# Substitutions in a nanobody against a c-type cytochrome

The target is a c-type cytochrome from Pseudomonadota: MRFALGAAVLIVVSGRLLASDADGQAALELGKDVFTSLAEPRCSVCHTLADAGAAGKVGPSLDEQQPTEDDVKLSIMEGGGVMPPYAGILTPEQIDAVAKYVSSVAGKTQ

The starting nanobody, numbered sequentially along its chain: QVQLVESGGGLVQPGGSLRLSCAASRSTISDSIVGWYRQAPGKERESVASHFSPYLSNYADSVKGRFTISRDNAKNTVYLQMNSLKPEDTAVYYCTTLDLELPELSWGQGTQVTVSS

The predicted pose of the binder on its target:
Amino acid sequence: MRFALGAAVLIVVSGRLLASDADGQAALELGKDVFTSLAEPRCSVCHTLADAGAAGKVGPSLDEQQPTEDDVKLSIMEGGGVMPPYAGILTPEQIDAVAKYVSSVAGKTQ
Amino acid sequence: QVQLVESGGGLVQPGGSLRLSCAASRSTISDSIVGWYRQAPGKERESVASHFSPYLSNYADSVKGRFTISRDNAKNTVYLQMNSLKPEDTAVYYCTTLDLELPELSWGQGTQVTVSS
């Protein structure tokens, strides 16, 4: 008869913070990966975003614009000018991730 | 460095049609994003149409259903078919290309389109 104390079960508050940080971090990591690698063409080829090491000048600097998450999502879905629409090319999860990433890091100095 | 020369502009009555051509030289455009921009007097230059692949083109809302971008890679040429022209389409039209290896827009000199009675 052996019961582990409820210590492993009682990380509810810490678990919520840890899970929230891990989920948020995974989304930011996916978003950065979309920005630099998974999108075709890559966002980094055309946009400036210092967190991603991106210095593209074809499109607007995202560090200067500091778009909202919703603005980024709409722009990615619809495209504009030489920016292709990515709806149906990237998955909804990828679009959500890169929108969250860009809006969270744009204009943020280290 | 690609060189772009537009032609086919001119004066046309409302409801008329024009076909713009953009001959590219010094580099192939087969792997480039190509497009048309326009600038009306006193306005900022705006995107009109872009061709990303044989399966993907995008258009400004003001020209959807009236304008068609196309390319002929064998002739290294970009086209803009403009139908149902309106006075609001009056502008200088510029051909553009974007080579993703050297990510910079290249521009032609422009061709004037005037839609007037």
């Amino acid at each position: 008869m052996r019961f582990a104390l409820g210590a492993a079960v009682l990380i509810v508050v810490s678990g919520r913070l840890l899970a929230s940080d891990a989920d948020g971090q995974a989304a930011l990591e996916l978003g950065k990966d979309v920005f630099t690698s998974l999108a075709e063409p890559r966002c980094s080829v055309c946009h400036t975003l210092a967190d991603a090491g991106a210095a593209g000048k074809v499109g607007p600097s995202l560090d200067e614009q500091q778009p909202t998450e919703d603005d980024v999502k709409l722009s990615i879905m619809e495209g504009g000018g030489v920016m292709p629409p990515y709806a149906g090319i990237l998955t909804p999860e990828q679009i959500d991730a890169v929108a969250k990433y860009v809006s969270s890091v744009a204009g943020k100095t280290q | 460095q690609v060189q772009l020369v537009e032609s086919g502009g001119g004066l046309v009555q409302p409801g008329g049609s024009l076909r713009l051509s953009c001959a590219a030289s010094r580099s192939t455009i087969s792997d480039s994003i190509v497009g048309w921009y326009r600038q009306a007097p006193g306005k900022e230059r705006e995107s009109v149409a872009s061709h990303f692949s044989p399966y993907l083109s995008n258009y400004a809302d003001s020209v959807k259903g009236r304008f068609t971008i196309s390319r002929d890679n064998a002739k290294n040429t970009v086209y803009l078919q403009m139908n149902s022209l309106k006075p609001e389409d009056t502008a200088v039209y510029y051909c553009t290309t974007l080579d993703l290896e050297l990510p910079e827009l290249s521009w032609g000199q422009g061709t004037q389109v005037t839609v007037s009675s």

Every structure and binding effect here is computed, not measured in an experiment.

Trial 1. With p.Leu98Ile + p.Leu100Arg, predicted binding suffers badly. In the starting design, these CDR3 leucines rest against the target, Leu98 on Val58 and Val82, and Leu100 on Pro41. The variant cannot be placed reliably. Shifting a branch point or putting a charge against proline could each spoil a nonpolar fit.

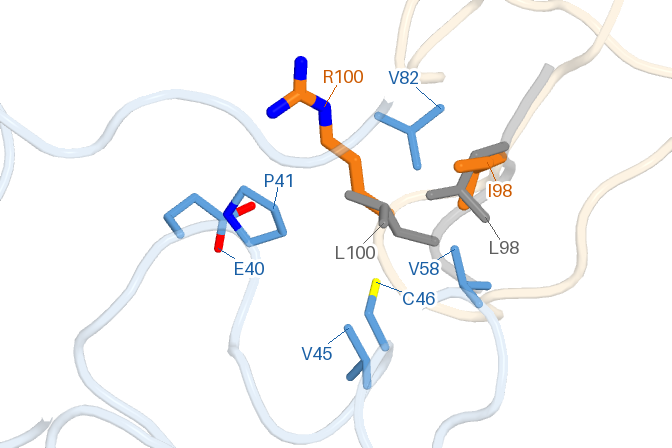
Substitutions p.Leu98Ile + p.Leu100Arg near target Pro41, Val58 and Val82, with old side chains gray, new ones orange and target residues blue. Only one of the repeated predictions is pictured each time, with dashes for its possible hydrogen bonds; some don't hold up in repeat predictions, and the text doesn't count them.

Trial 2. Under p.Ile33Ala + p.Phe52Val, the modelled interface becomes far weaker. The binder's Ile33, in CDR1, lies against target Val82, while its Phe52, in CDR2, covers the target from Val82 to Pro85. Shrinking both probably removes too much hydrophobic surface, and no dependable pose emerges.

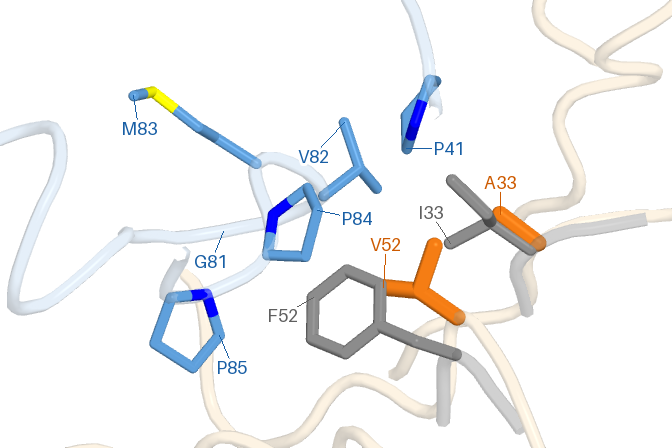
Substitutions p.Ile33Ala + p.Phe52Val, overlaid on the earlier pose near target Val82 to Pro85.

Trial 3. The binder bearing p.Ser50Asp + p.Phe52Leu + p.Leu98Ile is predicted to stick far worse than the starting design. Its CDR2 residue Ser50 had hydrogen-bonded to the backbone of target Gly81. Aspartate may bury a charge there, while leucine lacks the broad ring of Phe52. With the pose uncertain, none of the three can be singled out.

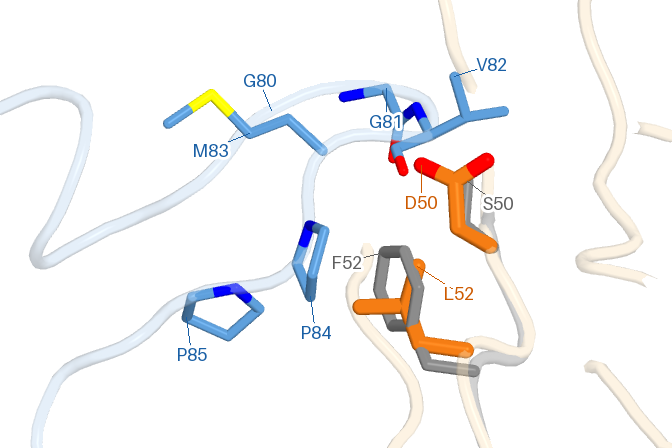
Substitutions p.Ser50Asp + p.Phe52Leu, overlaid on the earlier pose near target Gly81 to Pro85.

Trial 4. The p.Leu56Arg + p.Leu98Val + p.Leu105Met variant has stronger predicted binding than the starting design. Arg56 in CDR2 still meets target Pro85, and Val98 and Met105 in CDR3 still cover target Val58 and Val82. The differences appear nearby: binder Phe52 trades target Val82, Met83 and Pro85 for Pro41, and binder Tyr55 now leans on target Glu40 and hydrogen-bonds to its backbone. This rearrangement may explain the gain. The variant becomes the parent, the design that further substitutions build on.

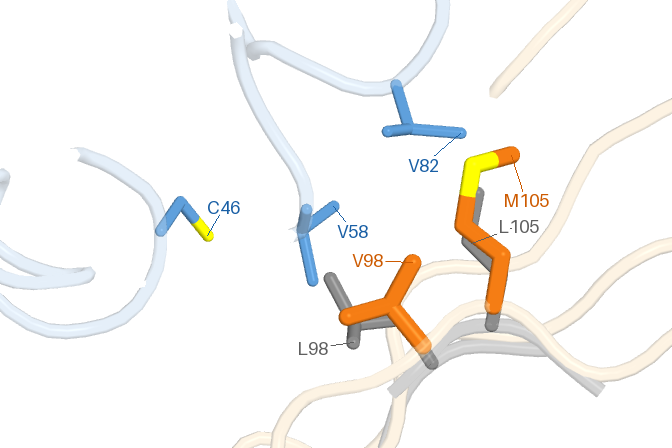
Substitutions p.Leu98Val + p.Leu105Met beside target Cys46, Val58 and Val82.

Trial 5. When p.Ile33Trp + p.Ser50Thr is introduced, the predicted complex is much weaker. The original residues sit against target Val82 and Gly81, respectively. Both replacements are larger, so crowding is plausible, although there is no trustworthy pose in which to check it.

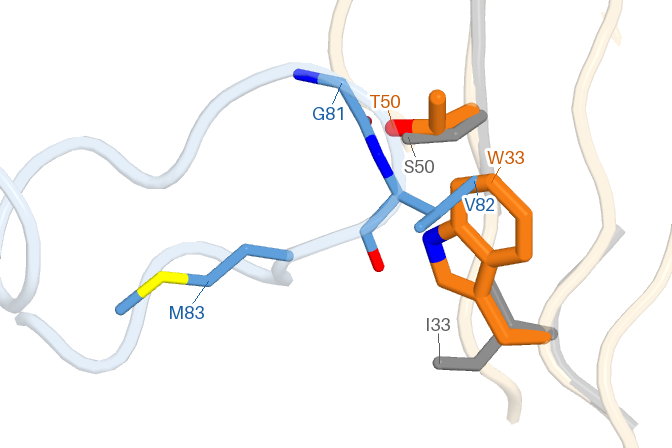
Substitutions p.Ile33Trp + p.Ser50Thr, overlaid on the earlier pose near target Gly81 and Val82.

Trial 6. With p.Arg56Leu + p.Asn58Lys + p.Val98Leu, computed binding suffers. The restored leucines touch the same target residues as before, and Lys58 in CDR2 hydrogen-bonds to the backbone of target Glu78, which Asn58 only grazed. However, binder Phe52 returns to its starting contacts and binder Tyr55 lets go of target Glu40. The new bond apparently cannot make up for that.

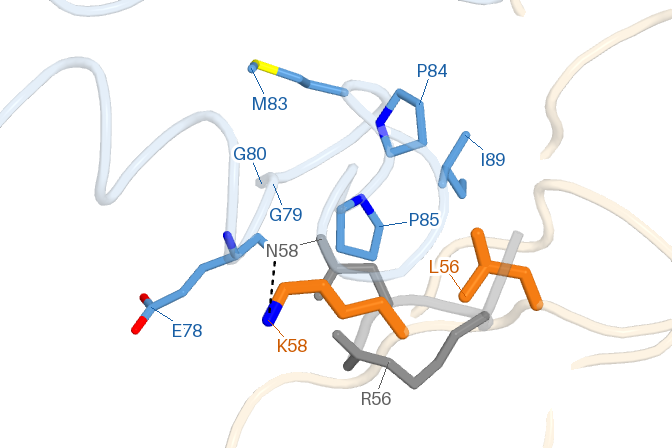
Substitutions p.Arg56Leu + p.Asn58Lys near target Glu78 and Pro85.

Trial 7. Under p.Ile33Asn + p.Asn58Phe, the predicted interface becomes far weaker, and the binder finds no convincing placement. A polar amide replaces the hydrocarbon against target Val82, while a bulky ring replaces the amide beside the target's Gly79 to Gly81 loop. Both changes plausibly mismatch their surroundings.

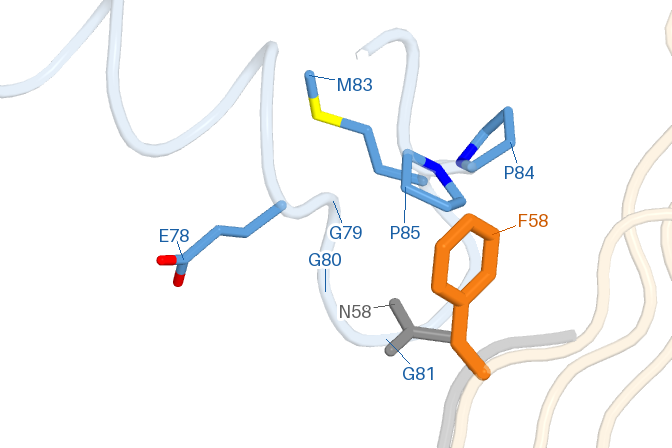
Substitution p.Asn58Phe, overlaid on the earlier pose near target Glu78 to Gly81.

Trial 8. The binder bearing p.Tyr55Asp + p.Asn58Ser + p.Leu100Met is expected to stick worse than the parent. Tyr55, in CDR2, had spanned target Glu40, Pro41, Pro84 to Tyr86 and Ile89. Asp55 holds none of them, perhaps repelled by Glu40. Ser58 only brushes target Gly81, and Met100 adds target Val45 to its Pro41 contact. The binder shifts, pulling its Arg56 off target Pro85.

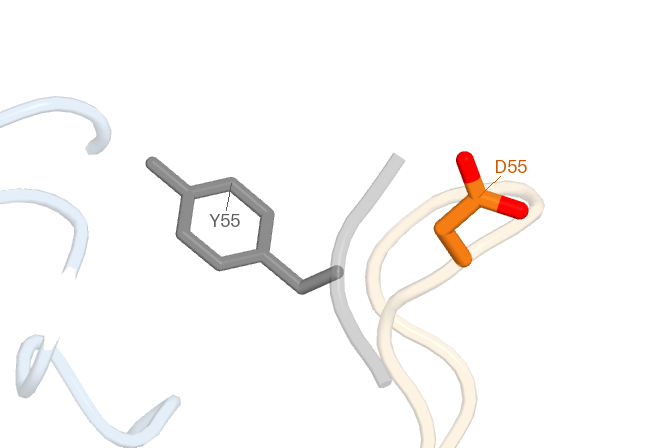
Substitution p.Tyr55Asp, with the old binder overlaid on the new pose.

Trial 9. The p.Tyr55His + p.Ser57Thr variant has stronger predicted binding than the parent. His55 keeps no lasting contact, and its CDR2 neighbour Thr57 only skims target Pro85, where Ser57 had no regular partner. Yet binder Arg56 now lies against target Pro84 and hydrogen-bonds to the backbones of Glu40 and Pro85. Arginine, with its long stem and hydrogen-donating tip, seems to take over the tyrosine's role. Both substitutions carry forward.

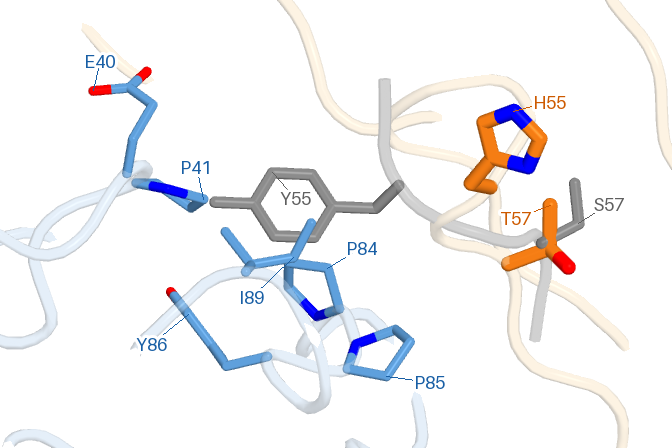
Substitutions p.Tyr55His + p.Ser57Thr near target Glu40, Pro84 and Pro85.

Trial 10. When p.Leu100Ile + p.Glu101Trp is introduced, the modelled complex is about as tight as before. Ile100 meets target Pro41 just as leucine did. In CDR3, Glu101 had no consistent partner, and Trp101 merely grazes target Arg42, so the large ring probably buries little surface. The parent stays.

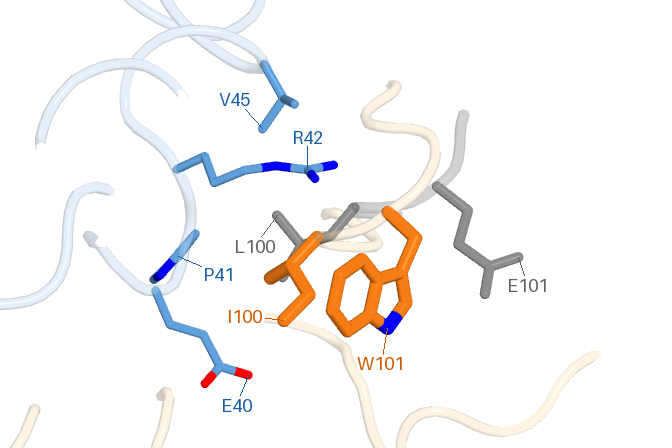
Substitutions p.Leu100Ile + p.Glu101Trp near target Pro41 and Arg42.

Trial 11. With p.Leu100Ile + p.Pro103Gly, predicted binding improves. Ile100 keeps its hold on target Pro41, which binder Ile33 now reaches too. Gly103 gives up most of the proline's contact with target Val45, but its flexibility may let CDR3 settle better. Since Ile100 also appeared in the neutral trial 10, glycine is the likelier contributor, though it is not tested alone. This variant becomes the parent.

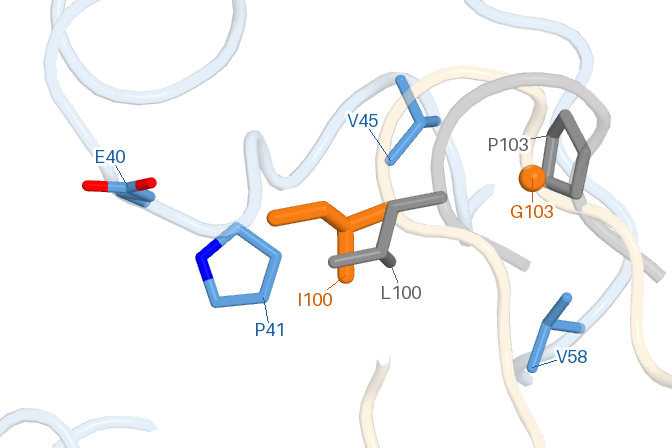
Substitutions p.Leu100Ile + p.Pro103Gly near target Pro41, Val45 and Val58.

Trial 12. Under p.Arg56Leu + p.Asn58Lys + p.Val98Leu, the computed interface becomes far weaker. These are the substitutions of trial 6, but this parent has more to lose. Leu56 keeps only target Pro85 and forfeits the arginine's hydrogen bonds. Lys58 bonds to the backbone of target Glu78, whereas Asn58 had come to hold those of Gly81 and Met83. Leu98 adds target Cys46, but binder Phe52 leaves target Glu40 and Pro41.

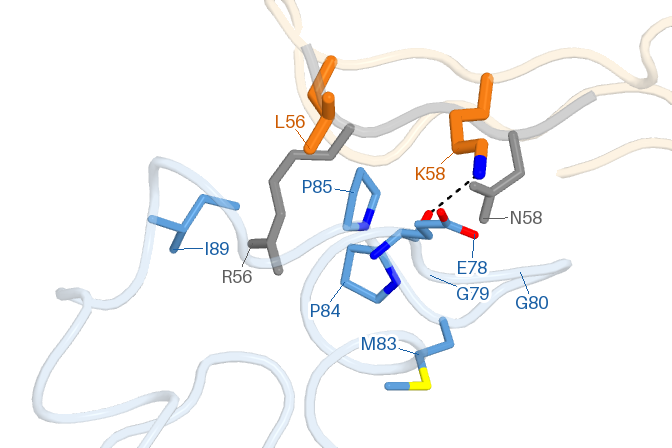
Substitutions p.Arg56Leu + p.Asn58Lys near target Glu78, Met83 and Pro85.

Trial 13. The binder bearing p.Arg56Leu + p.Ile100Leu is predicted to stick far worse than the parent. Leu56 still touches target Pro84, Tyr86 and Ile89, but its side chain cannot hydrogen-bond. Binder Asn58 also swaps target Gly81 and Met83 for Glu78. Leu100 keeps target Pro41 and adds Val45, so losing the arginine is the more likely cause.

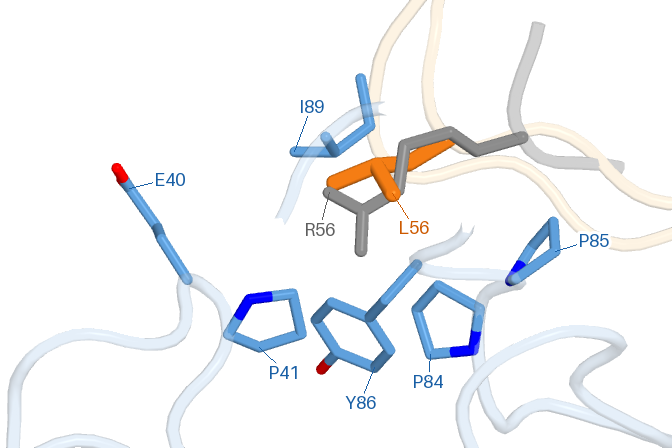
Substitution p.Arg56Leu near target Glu40, Pro84, Tyr86 and Ile89.

Trial 14. The p.Arg56Phe + p.Ile100Thr variant has much weaker predicted binding than the parent. Phe56 rests on target Pro84 and Pro85 without the arginine's hydrogen bonds or its reach to Tyr86 and Ile89. The smaller, more polar Thr100 stays on target Pro41, but binder Ile33 loses that contact. A ring at position 56 seems a poor replacement, though threonine may share the blame.

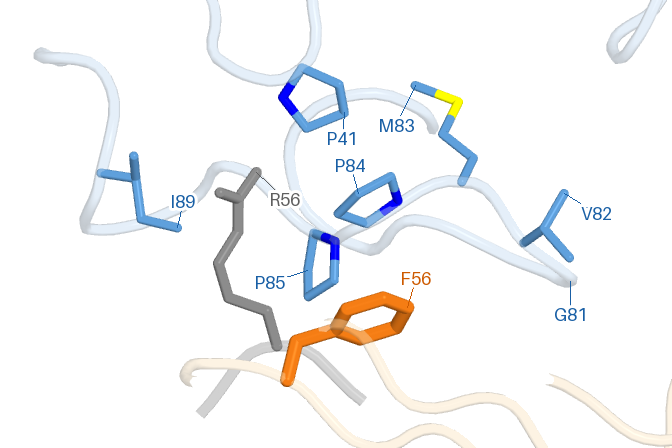
Substitution p.Arg56Phe beside target Pro84, Pro85 and Ile89.

Trial 15. When p.Arg56Asn + p.Thr57Ala is introduced, the predicted complex is weaker. Asn56 retains only its contact with target Pro85, and Ala57 loses the threonine's light touch there. Binder Ile33 and Phe52 both leave target Pro41. Asparagine can donate hydrogen bonds, but is probably too short to bridge target Glu40 and Pro85.

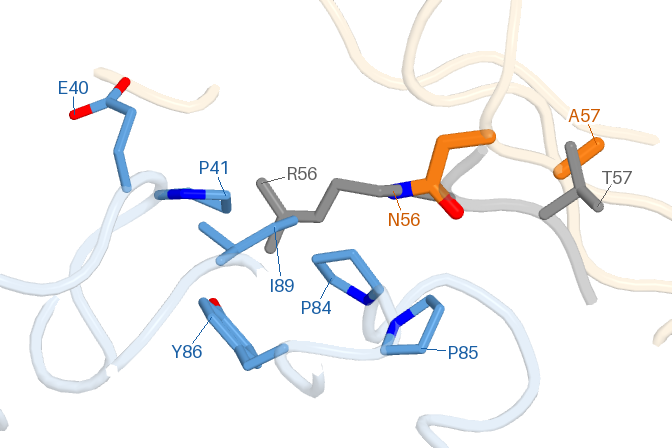
Substitutions p.Arg56Asn + p.Thr57Ala near target Glu40 and Pro85.

Trial 16. With p.His55Leu + p.Arg56Ile + p.Gly103Met, modelled binding suffers severely. His55 and Gly103 had only glancing contacts, with target Pro85 and with Val45 and Val58, respectively. Isoleucine cannot supply the hydrogen bonds of Arg56, and methionine may crowd CDR3, but without a reliable pose these remain guesses.

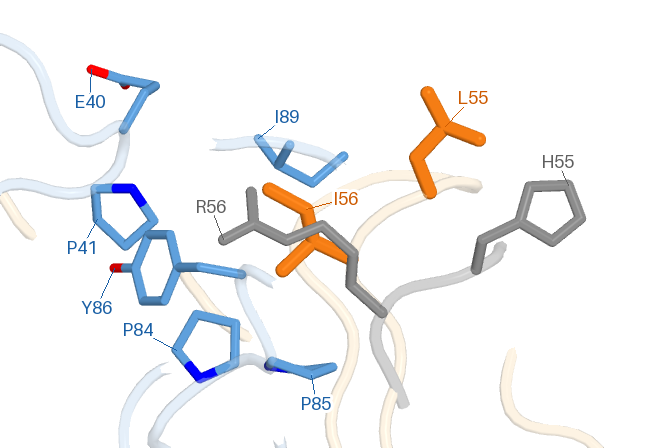
Substitutions p.His55Leu + p.Arg56Ile near target Glu40, Pro85 and Ile89.

Trial 17. Under p.Ser50Met + p.Asn58Met, the predicted interface becomes far weaker. Met50 lies on target Val58 and Val82, and Met58 along Val82 to Pro85, but the hydrogen bonds to the target's Gly81 and Met83 backbone are gone. The binder moves, gaining a backbone bond from its Ile100 to target Arg42 while its Ile33 and Tyr37 lose target Val82. Greasy bulk appears ill suited to this exposed backbone.

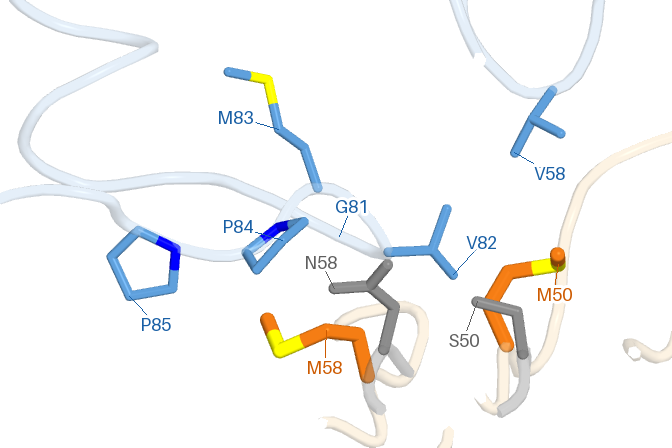
Substitutions p.Ser50Met + p.Asn58Met near target Gly81 to Pro85, with the old binder overlaid on the new pose.

Trial 18. The binder bearing p.Phe52Tyr + p.Arg56Leu is expected to stick far worse than the parent. Tyr52 gains a hydrogen bond to target Glu40 but loses Pro84. Leu56 keeps some nonpolar contact while dropping the arginine's backbone bonds, and binder Asn58 again abandons target Gly81 and Met83 for Glu78. The tyrosine's bond does not appear to compensate.

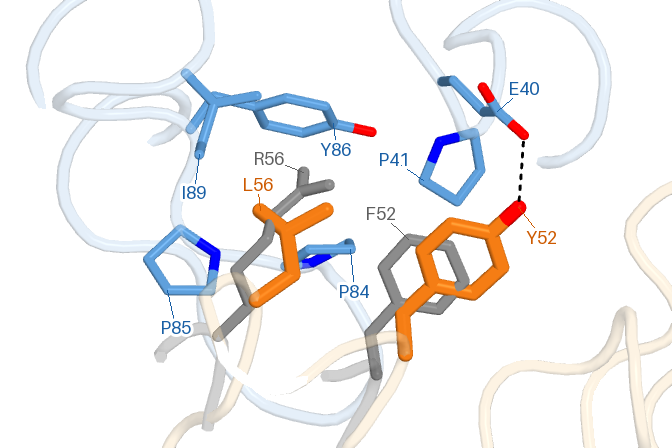
Substitutions p.Phe52Tyr + p.Arg56Leu near target Glu40, Pro41 and Pro84.

The best design comes from trial 11 and carries p.Tyr55His + p.Leu56Arg + p.Ser57Thr + p.Leu98Val + p.Leu100Ile + p.Pro103Gly + p.Leu105Met. Its interface is modelled with confidence, and its predicted binding is far better than the starting design's.

Its sequence is: QVQLVESGGGLVQPGGSLRLSCAASRSTISDSIVGWYRQAPGKERESVASHFSPHRTNYADSVKGRFTISRDNAKNTVYLQMNSLKPEDTAVYYCTTVDIELGEMSWGQGTQVTVSS

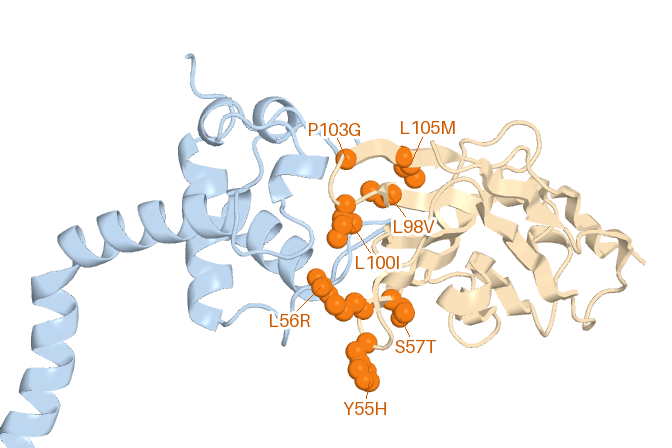
The final complex, with the target pale blue, the binder pale orange and side chains that differ from the start as orange spheres.

For this target, the predictions favor nonpolar cover over its valines and prolines. Binder Val98 and Met105 meet target Val58 and Val82, with Ile33 and the framework residue Tyr37 also on Val82. Binder Ile33, Phe52 and Ile100 gather around target Pro41, and binder Glu101 forms a salt bridge with target Arg42, although that position tolerated change.

They also favor hydrogen bonds to the target's backbone. Compact, polar Ser50 and Asn58 on the binder suit target Gly81 and Met83. Binder position 56 does best with arginine, which links target Glu40 to Pro85 while lying along Pro84, Tyr86 and Ile89. Every variant replacing it fared worse, though always alongside other substitutions.

With the same caution about combined changes, the predictions argue against bulk at binder positions 50 and 58, a much smaller, larger or polar residue at 33, losing the ring at 52, and trading backbone hydrogen bonds for extra hydrophobic contact.